Tuning a minibinder against a DUF6428 family protein

The target is a DUF6428 family protein from Rhodobacterales, or possibly one domain of it: MTDRPATLDAFLTTLRSADPNLPTRFRTPGGDLGAGFHITELKHADIESIDCGGRRSRFREAVVQVLDGRGPRAMPAGKMAAILARSLTEIPGLGDAPFAVECAPANRGLTRYRADVPRIEDGHLVIALSPEHAVCKPMADRAGCAPKTPCCA

The starting design is a 67-residue minibinder: GRVIRDFEDFLAYVEEFRENNPGYTLESELSDDDFYFASLRDEDDNSRVEIVRFDDDDVEFYDFDRR

In silico complex, binder last:
């Protein structure tokens, strides 16, 4: 992911380099979130997993939850950055974690996305969101996915 | 500290900060609903401070000497 910030701290750094008055926009494959969206929650998850090969691991994730909304005005970049900065101060380790953005567009269940580096387009700071894909952890750790392995089927 | 009831009060607070810390130059300001924000740059080392206020909370300061 050459255009994806690895952590919330890196993402925040890119937000802070932009004009704080620029309106922001989340773009999903199905279309942009509406103006009036808001950040409802930042989560720091401590995850213990066991994969299909029986290997246990423990890792942390951050999730930025965004509610699709209605309204005349998109959140300015400075407000988004301040919300993130406050959250990073209040939850130690949140900024160092890999992160996802989740939202429930079109009244569906929460969908998790990867966020790209924000880009200025037509007077907006656009954050493109791509779907997350399942990863076969035993194969990722061994530099690839064998076709016959159950976790890669 | 100062009671901040609206954006005008917030800007007066920011001006008081600048008067007490003359090395800072105001770069930007914004208001969005009950969110108030000002960004200031230190002329000496090019670091930044953000002064923010969420809702009716106390004013918060964020330093960005690396940003």
């Amino acid at each position: 992911m050459t255009d994806r910030p690895a952590t919330l701290d890196a993402f925040l750094t890119t937000l802070r380099s932009a004009d704080p008055n620029l309106p922001t926009r989340f773009r999903t494959p199905g279309g942009d979130l509406g103006a009036g969206f808001h950040i409802t929650e930042l989560k720091h998850a401590d995850i213990e997993s066991i994969d299909c090969g029986g290997r246990r691991s423990r890792f942390r994730e951050a999730v930025v939850q965004v509610l699709d909304g209605r309204g005349p005005r998109a959140m300015p970049a400075g407000k988004m950055a301040a919300i993130l900065a406050r959250s990073l101060t209040e939850i130690p380790g949140l900024g160092d974690a890999p992160f996802a953005v989740e939202c429930a567009p079109a009244n569906r269940g929460l969908t998790r996305y990867r966020a790209d580096v924000p880009r200025i387009e037509d007077g907006h700071l656009v954050i493109a969101l791509s779907p997350e894909h399942a990863v076969c952890k035993p194969m990722a750790d061994r530099a690839g996915c064998a076709p016959k392995t159950p976790c890669c089927a | 500290g100062r009671v901040i009831r609206d954006f005008e009060d917030f800007l007066a607070y920011v001006e008081e900060f600048r008067e007490n810390n003359p090395g800072y130059t105001l770069e930007s300001e914004l208001s969005d609903d009950d969110f108030y924000f000002a960004s200031l740059r230190d002329e000496d080392d090019n670091s930044r401070v953000e002064i923010v206020r969420f809702d009716d909370d106390d004013v918060e300061f964020y330093d960005f000497d690396r940003r």

The binder lays a four-stranded sheet across the target's helices and loops. Strands 1 and 2 meet target P20, N21 and the R73 to A82 stretch, while strands 3 and 4 reach target R16 and the helix carrying A82 to R86. Residues below are the binder's unless marked as the target's. Every structure and outcome here is computed, and nothing has been measured.

1. Is S28V+F64Y predicted to bind more strongly than the starting design, or more weakly? Result: Much more weakly. S28 normally touches target P20, and F64 lies against target R16. The mutant finds no reliable placement, so contacts cannot tell us which substitution is responsible.

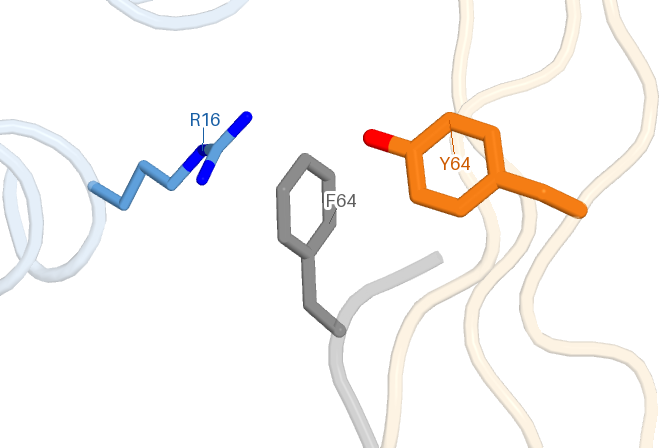
F64Y overlaid on the earlier pose beside target R16, with the old side chain gray, the new one orange and the target blue. Dashes in these pictures mark polar contacts in a single prediction; a bond that most other predictions lack is treated as absent in the text.

2. Suppose we swap in L30N+F54V+F64E. Is that a predicted upgrade? Result: No, a large downgrade, with no dependable pose. L30 covers target P20, N21 and P76, and F54 covers target A82, I83 and R86. Making these and F64 smaller or polar probably sacrifices hydrophobic contact.

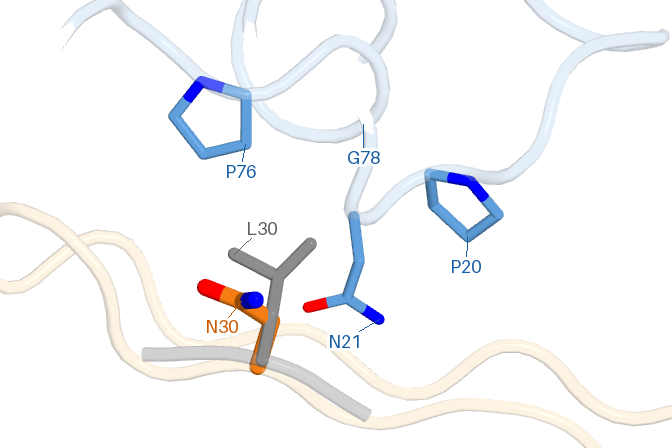
L30N overlaid on the earlier pose, with target P20, N21, P76 and G78.

3. True or false: D32F+F54I+R67Q is predicted to bind less tightly than the working design, still our starting sequence. Result: True. F32 trades salt bridges with target R73 and K79 for broader contact along that stretch, while I54 loses target I83. Position 67 has no steady contact either way.

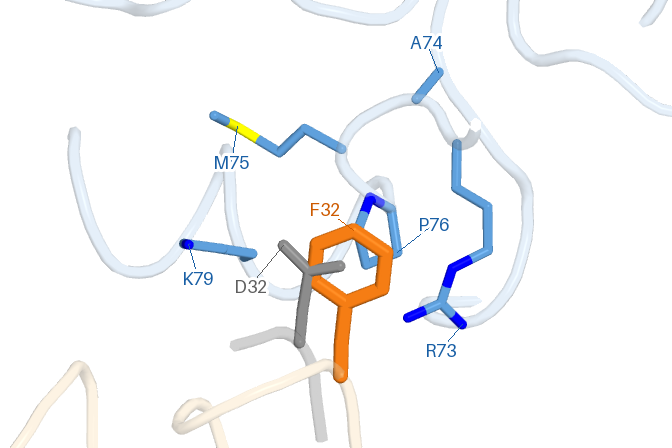
D32F with target R73, A74, M75, P76 and K79.

4. Does L30I+F37I+F64L model as a stronger binder or a weaker one? Result: Far weaker, and its placement is uncertain. All three positions stay hydrophobic, so shape may matter, perhaps where the F37 ring meets target P20.

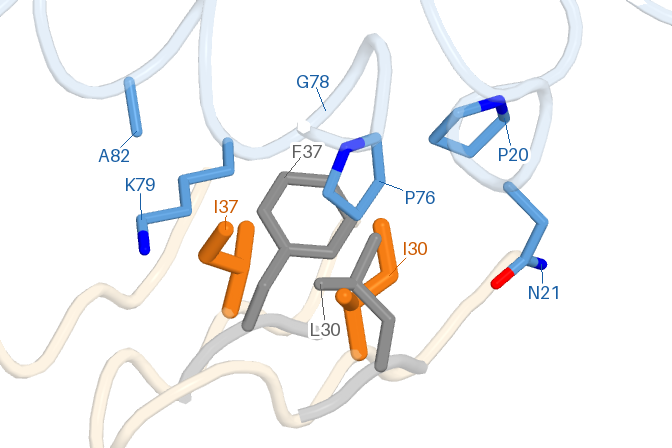
L30I and F37I near target P20, P76 and G78.

5. Would D32W+Y62F+F64Y be a predicted upgrade? Result: Yes, and it becomes the working design. W32 gives up the aspartate's salt bridges but spreads over target R73, M75, P76 and K79, whose long side chains and proline ring plausibly suit a broad indole. F62 still touches target A85 and R86, and Y64 target R16, so the credit cannot be divided. Since F64Y is accommodated here, S28V looks the likelier problem in mutant 1.

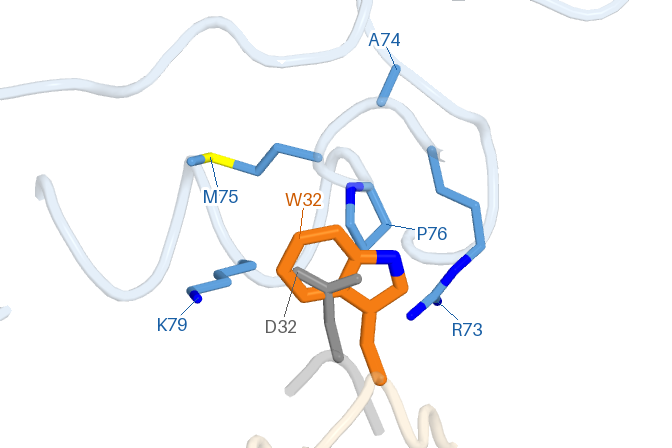
D32W with target R73, A74, M75, P76 and K79.

6. True or false: W32K+F35Y+V52Y loosens predicted binding. Result: True, by a wide margin, and no convincing pose emerges. Lysine may be repelled by target R73 and K79. The tyrosines may crowd target G78 and A82, where F35 and V52 sit close.

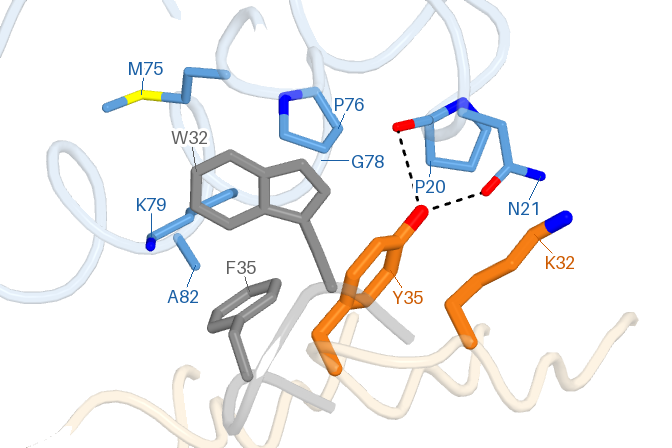
F35Y and W32K near target P76, G78, K79 and A82.

7. Which describes N20D+W32E+F37L in the model: stronger or weaker? Result: Weaker. E32 forms a salt bridge with target R73 but loses target M75 and K79, and L37 no longer reaches target P20. D34 gains a salt bridge while D33 and E50 lose theirs. Binder position 20 makes no steady contact.

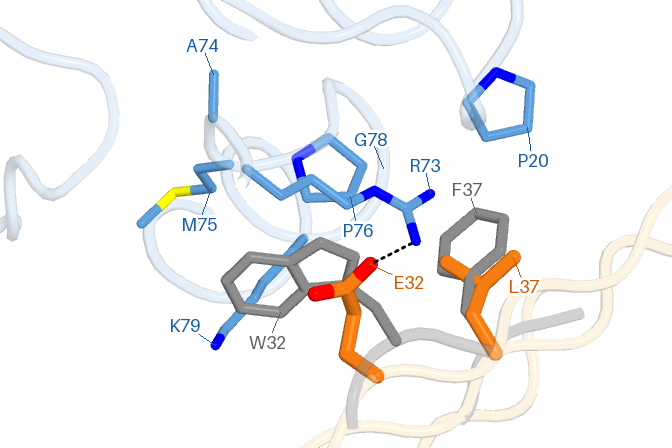
W32E and F37L near target P20, R73, P76 and K79.

8. Suppose we try S28L+F37I+R67Q. Is an upgrade expected? Result: No, a steep downgrade, without a trustworthy pose. S28 and F37 both touch target P20, and enlarging one while removing the other's ring may spoil that fit.

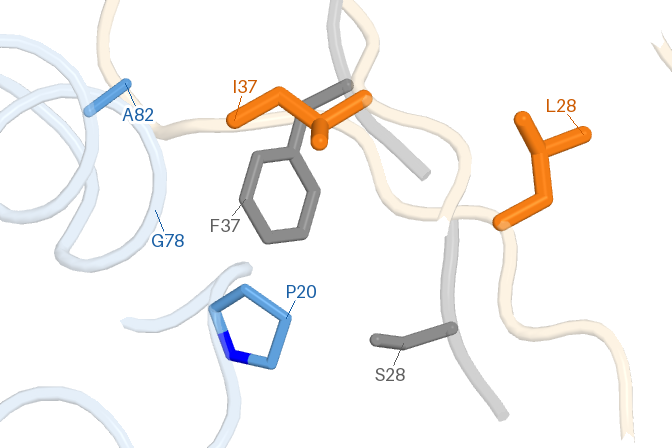
F37I and S28L overlaid on the earlier pose, with target P20, G78 and A82.

9. True or false: E29A+D33E+F37I is predicted to bind less tightly. Result: True, far less, and the binder has no settled position. E29 hydrogen-bonds to target N21 through backbone, which alanine could preserve. Suspicion falls more on F37I, or on lengthening D33, the partner of target R73.

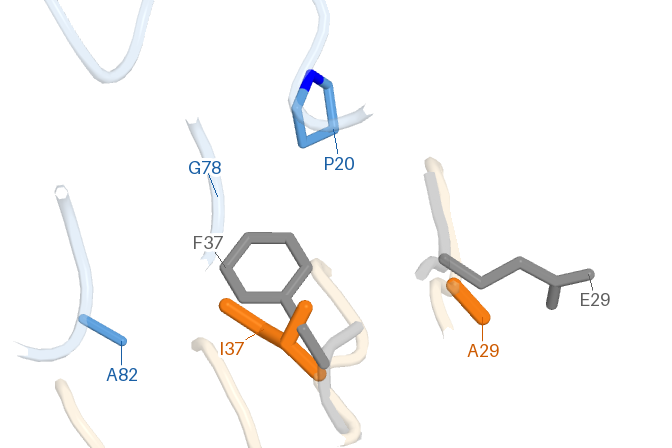
F37I and E29A, with target P20, G78 and A82.

10. Is E29Y+E50F+F62Y a stronger or weaker predicted binder? Result: Much weaker, with no reliable pose. Phenylalanine cannot replace the salt bridge between E50 and target R16, a plausible cost, though either tyrosine could contribute.

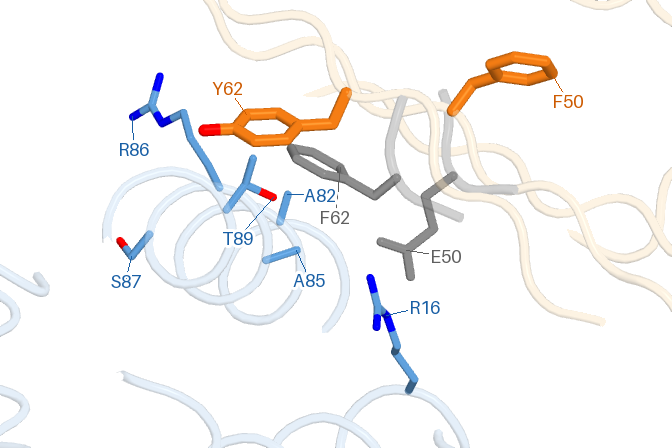
F62Y and E50F overlaid on the earlier pose, near target R16, A85 and R86.

11. Would W32E+D44N+Y64F upgrade predicted binding? Result: No, it is a downgrade. F64 keeps its contact with target R16, and position 44 has no steady partner. E32 again pairs with target R73 but covers less surface, suggesting that a salt bridge does not make up for the indole.

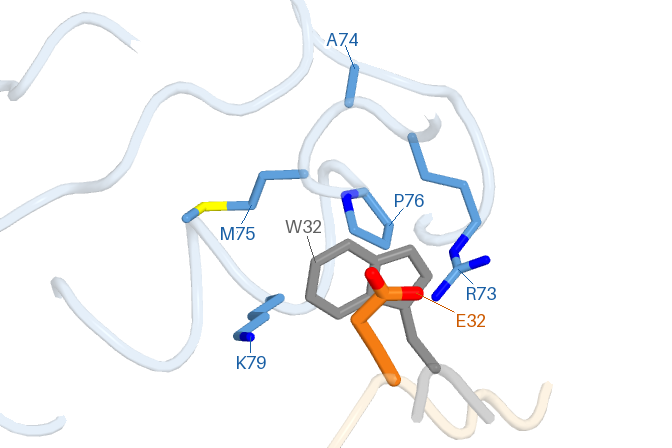
W32E with target R73, A74, M75, P76 and K79.

12. True or false: D33T+V52R+F54I weakens modelled binding. Result: True, greatly, leaving the pose uncertain. Threonine cannot form D33's salt bridge with target R73. Arginine probably fits poorly against target A82, and isoleucine removes the neighbouring ring.

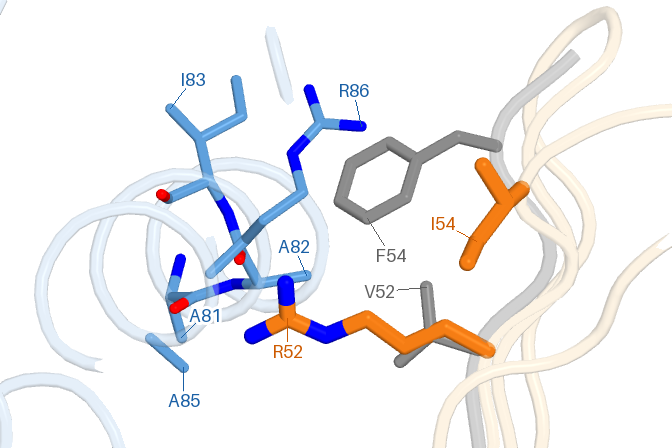
V52R and F54I overlaid on the earlier pose, near target A82, I83 and R86.

13. Does L30I+E60L+R66L come out stronger or weaker in prediction? Result: Stronger, and we carry all three forward. I30 exchanges target N21 for P20 while keeping P76 and G78. L60 rests against target R86 in place of a salt bridge, and L66 meets target R16, where R66 only grazed target S17. The leucines may benefit from the arginines' hydrocarbon stems, though no substitution is tested alone.

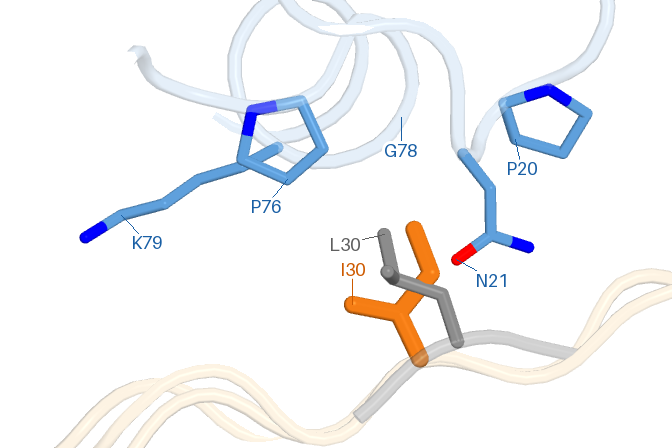
L30I with target P20, N21, P76, G78 and K79.

14. Suppose we introduce W32E+E50M+L66R. Is that a predicted upgrade? Result: No, a large downgrade, with no credible placement. It removes the indole and the salt bridge to target R16, and returns a positive charge near that arginine. Any of these could hurt.

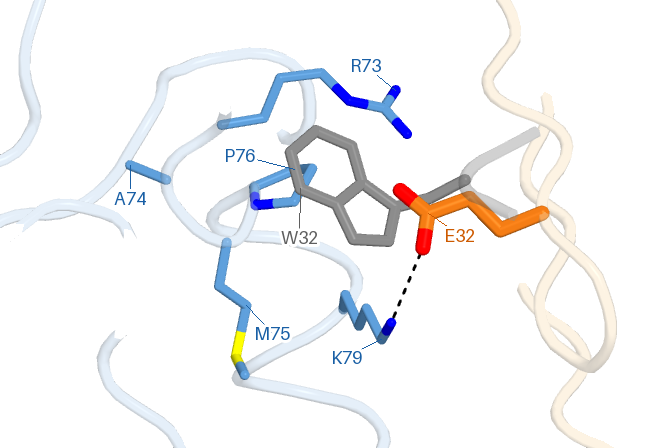
W32E beside target R73, A74, M75, P76 and K79.

15. True or false: S39R+D58P is predicted to bind less tightly. Result: False; it binds more tightly in the model and becomes the working design. S39 had no steady contact, but arginine is long enough to hydrogen-bond to the backbone of target R16 and lie against target P20. That is the likelier explanation, although P58, in a loop with no steady target contact, could help by stiffening the binder.

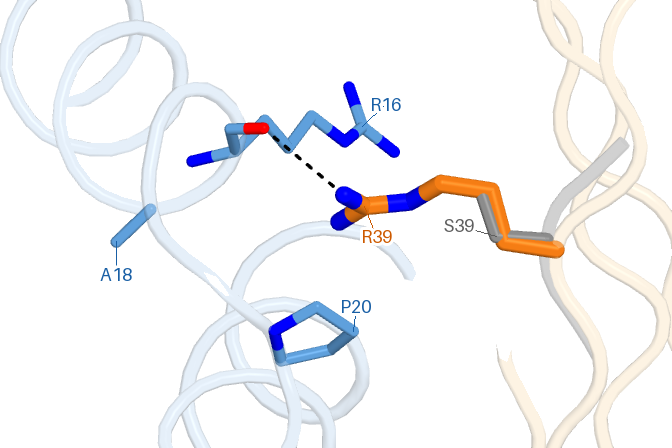
S39R with target R16, A18 and P20.

16. Is R39Y+F54L+Y64R expected to be stronger or weaker? Result: Far weaker. Y39 loses the arginine's contacts, and R64 puts a like charge next to target R16. L54 keeps its neighbours and adds target K79, so the other two look more costly.

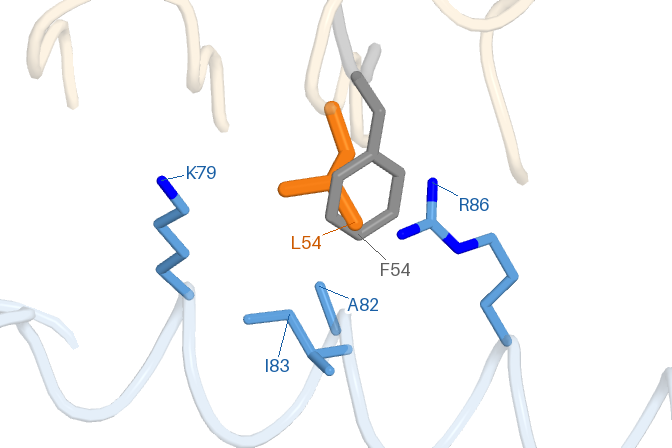
F54L with target K79, A82, I83 and R86.

17. Would F35V+F37I+F62Y be an upgrade in the model? Result: No, a severe downgrade. V35 loses target G78 and A82, while I37 gains target A82 but loses P20. Y62 adds a hydrogen bond to the backbone of target R86, which apparently cannot offset losing the strand 2 rings.

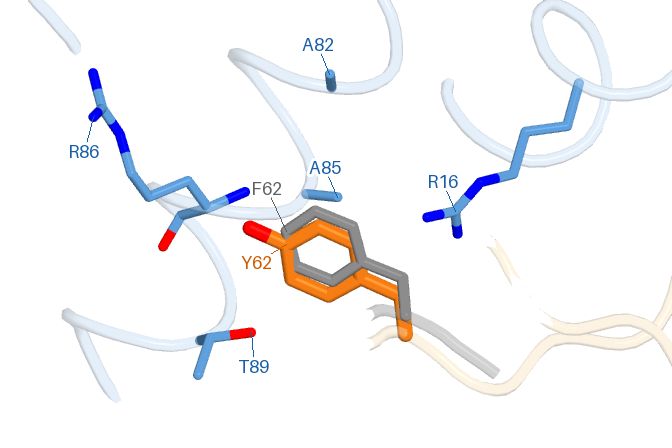
F62Y with target R16, A82, A85, R86 and T89.

18. True or false: I30L+L60F+Y64F lowers predicted affinity. Result: False; it is roughly equal, and the working design stays. F60 still touches target R86 and F64 target R16. L30 and R39 lose target P20, and E50 loses its salt bridge, so the contacts do not explain the tie.

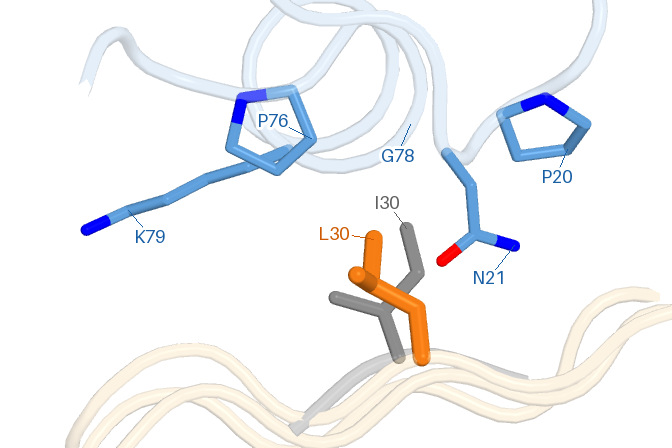
I30L with target P20, N21, P76, G78 and K79.

The best design overall is mutant 15, carrying L30I+D32W+S39R+D58P+E60L+Y62F+F64Y+R66L. It has a confidently modelled interface and far better predicted binding than the start.

Its sequence is: GRVIRDFEDFLAYVEEFRENNPGYTLESEISWDDFYFARLRDEDDNSRVEIVRFDDDPVLFFDYDLR

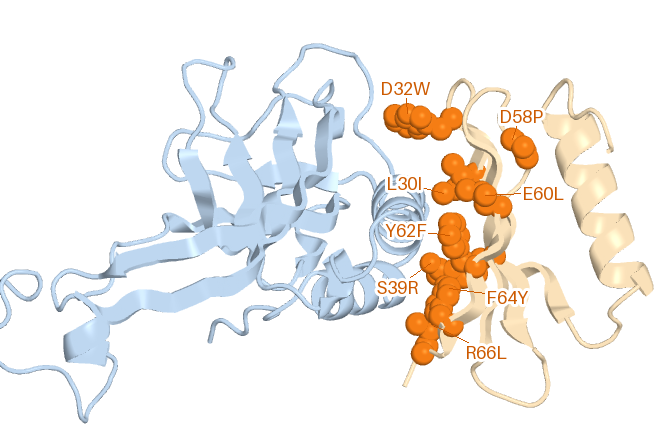
The final complex, with the target pale blue, the binder pale orange and side chains that differ from the start as orange spheres.

So what does this target want? Although the site is rich in positive charge, the predictions favor a largely hydrophobic sheet. That means tryptophan at 32 over the target's R73 to K79 stretch, isoleucine or leucine at 30 by target P76, and phenylalanines at 35 and 37 around target G78. Along the target's A82 to R86 helix, they favor valine at 52, phenylalanines at 54 and 62, and leucine or phenylalanine at 60. Beside target R16, they favor tyrosine or phenylalanine at 64 and leucine at 66.

The favored polar contacts are R39 to the backbone of target R16, D33 to target R73 and E50 to target R16, although mutant 18 holds level without that last salt bridge. The predictions argue against charge at 32 or 64, bulk at 28 or 52, and losing the rings at 35, 37 or 54. Because substitutions always come in groups, each preference remains an inference.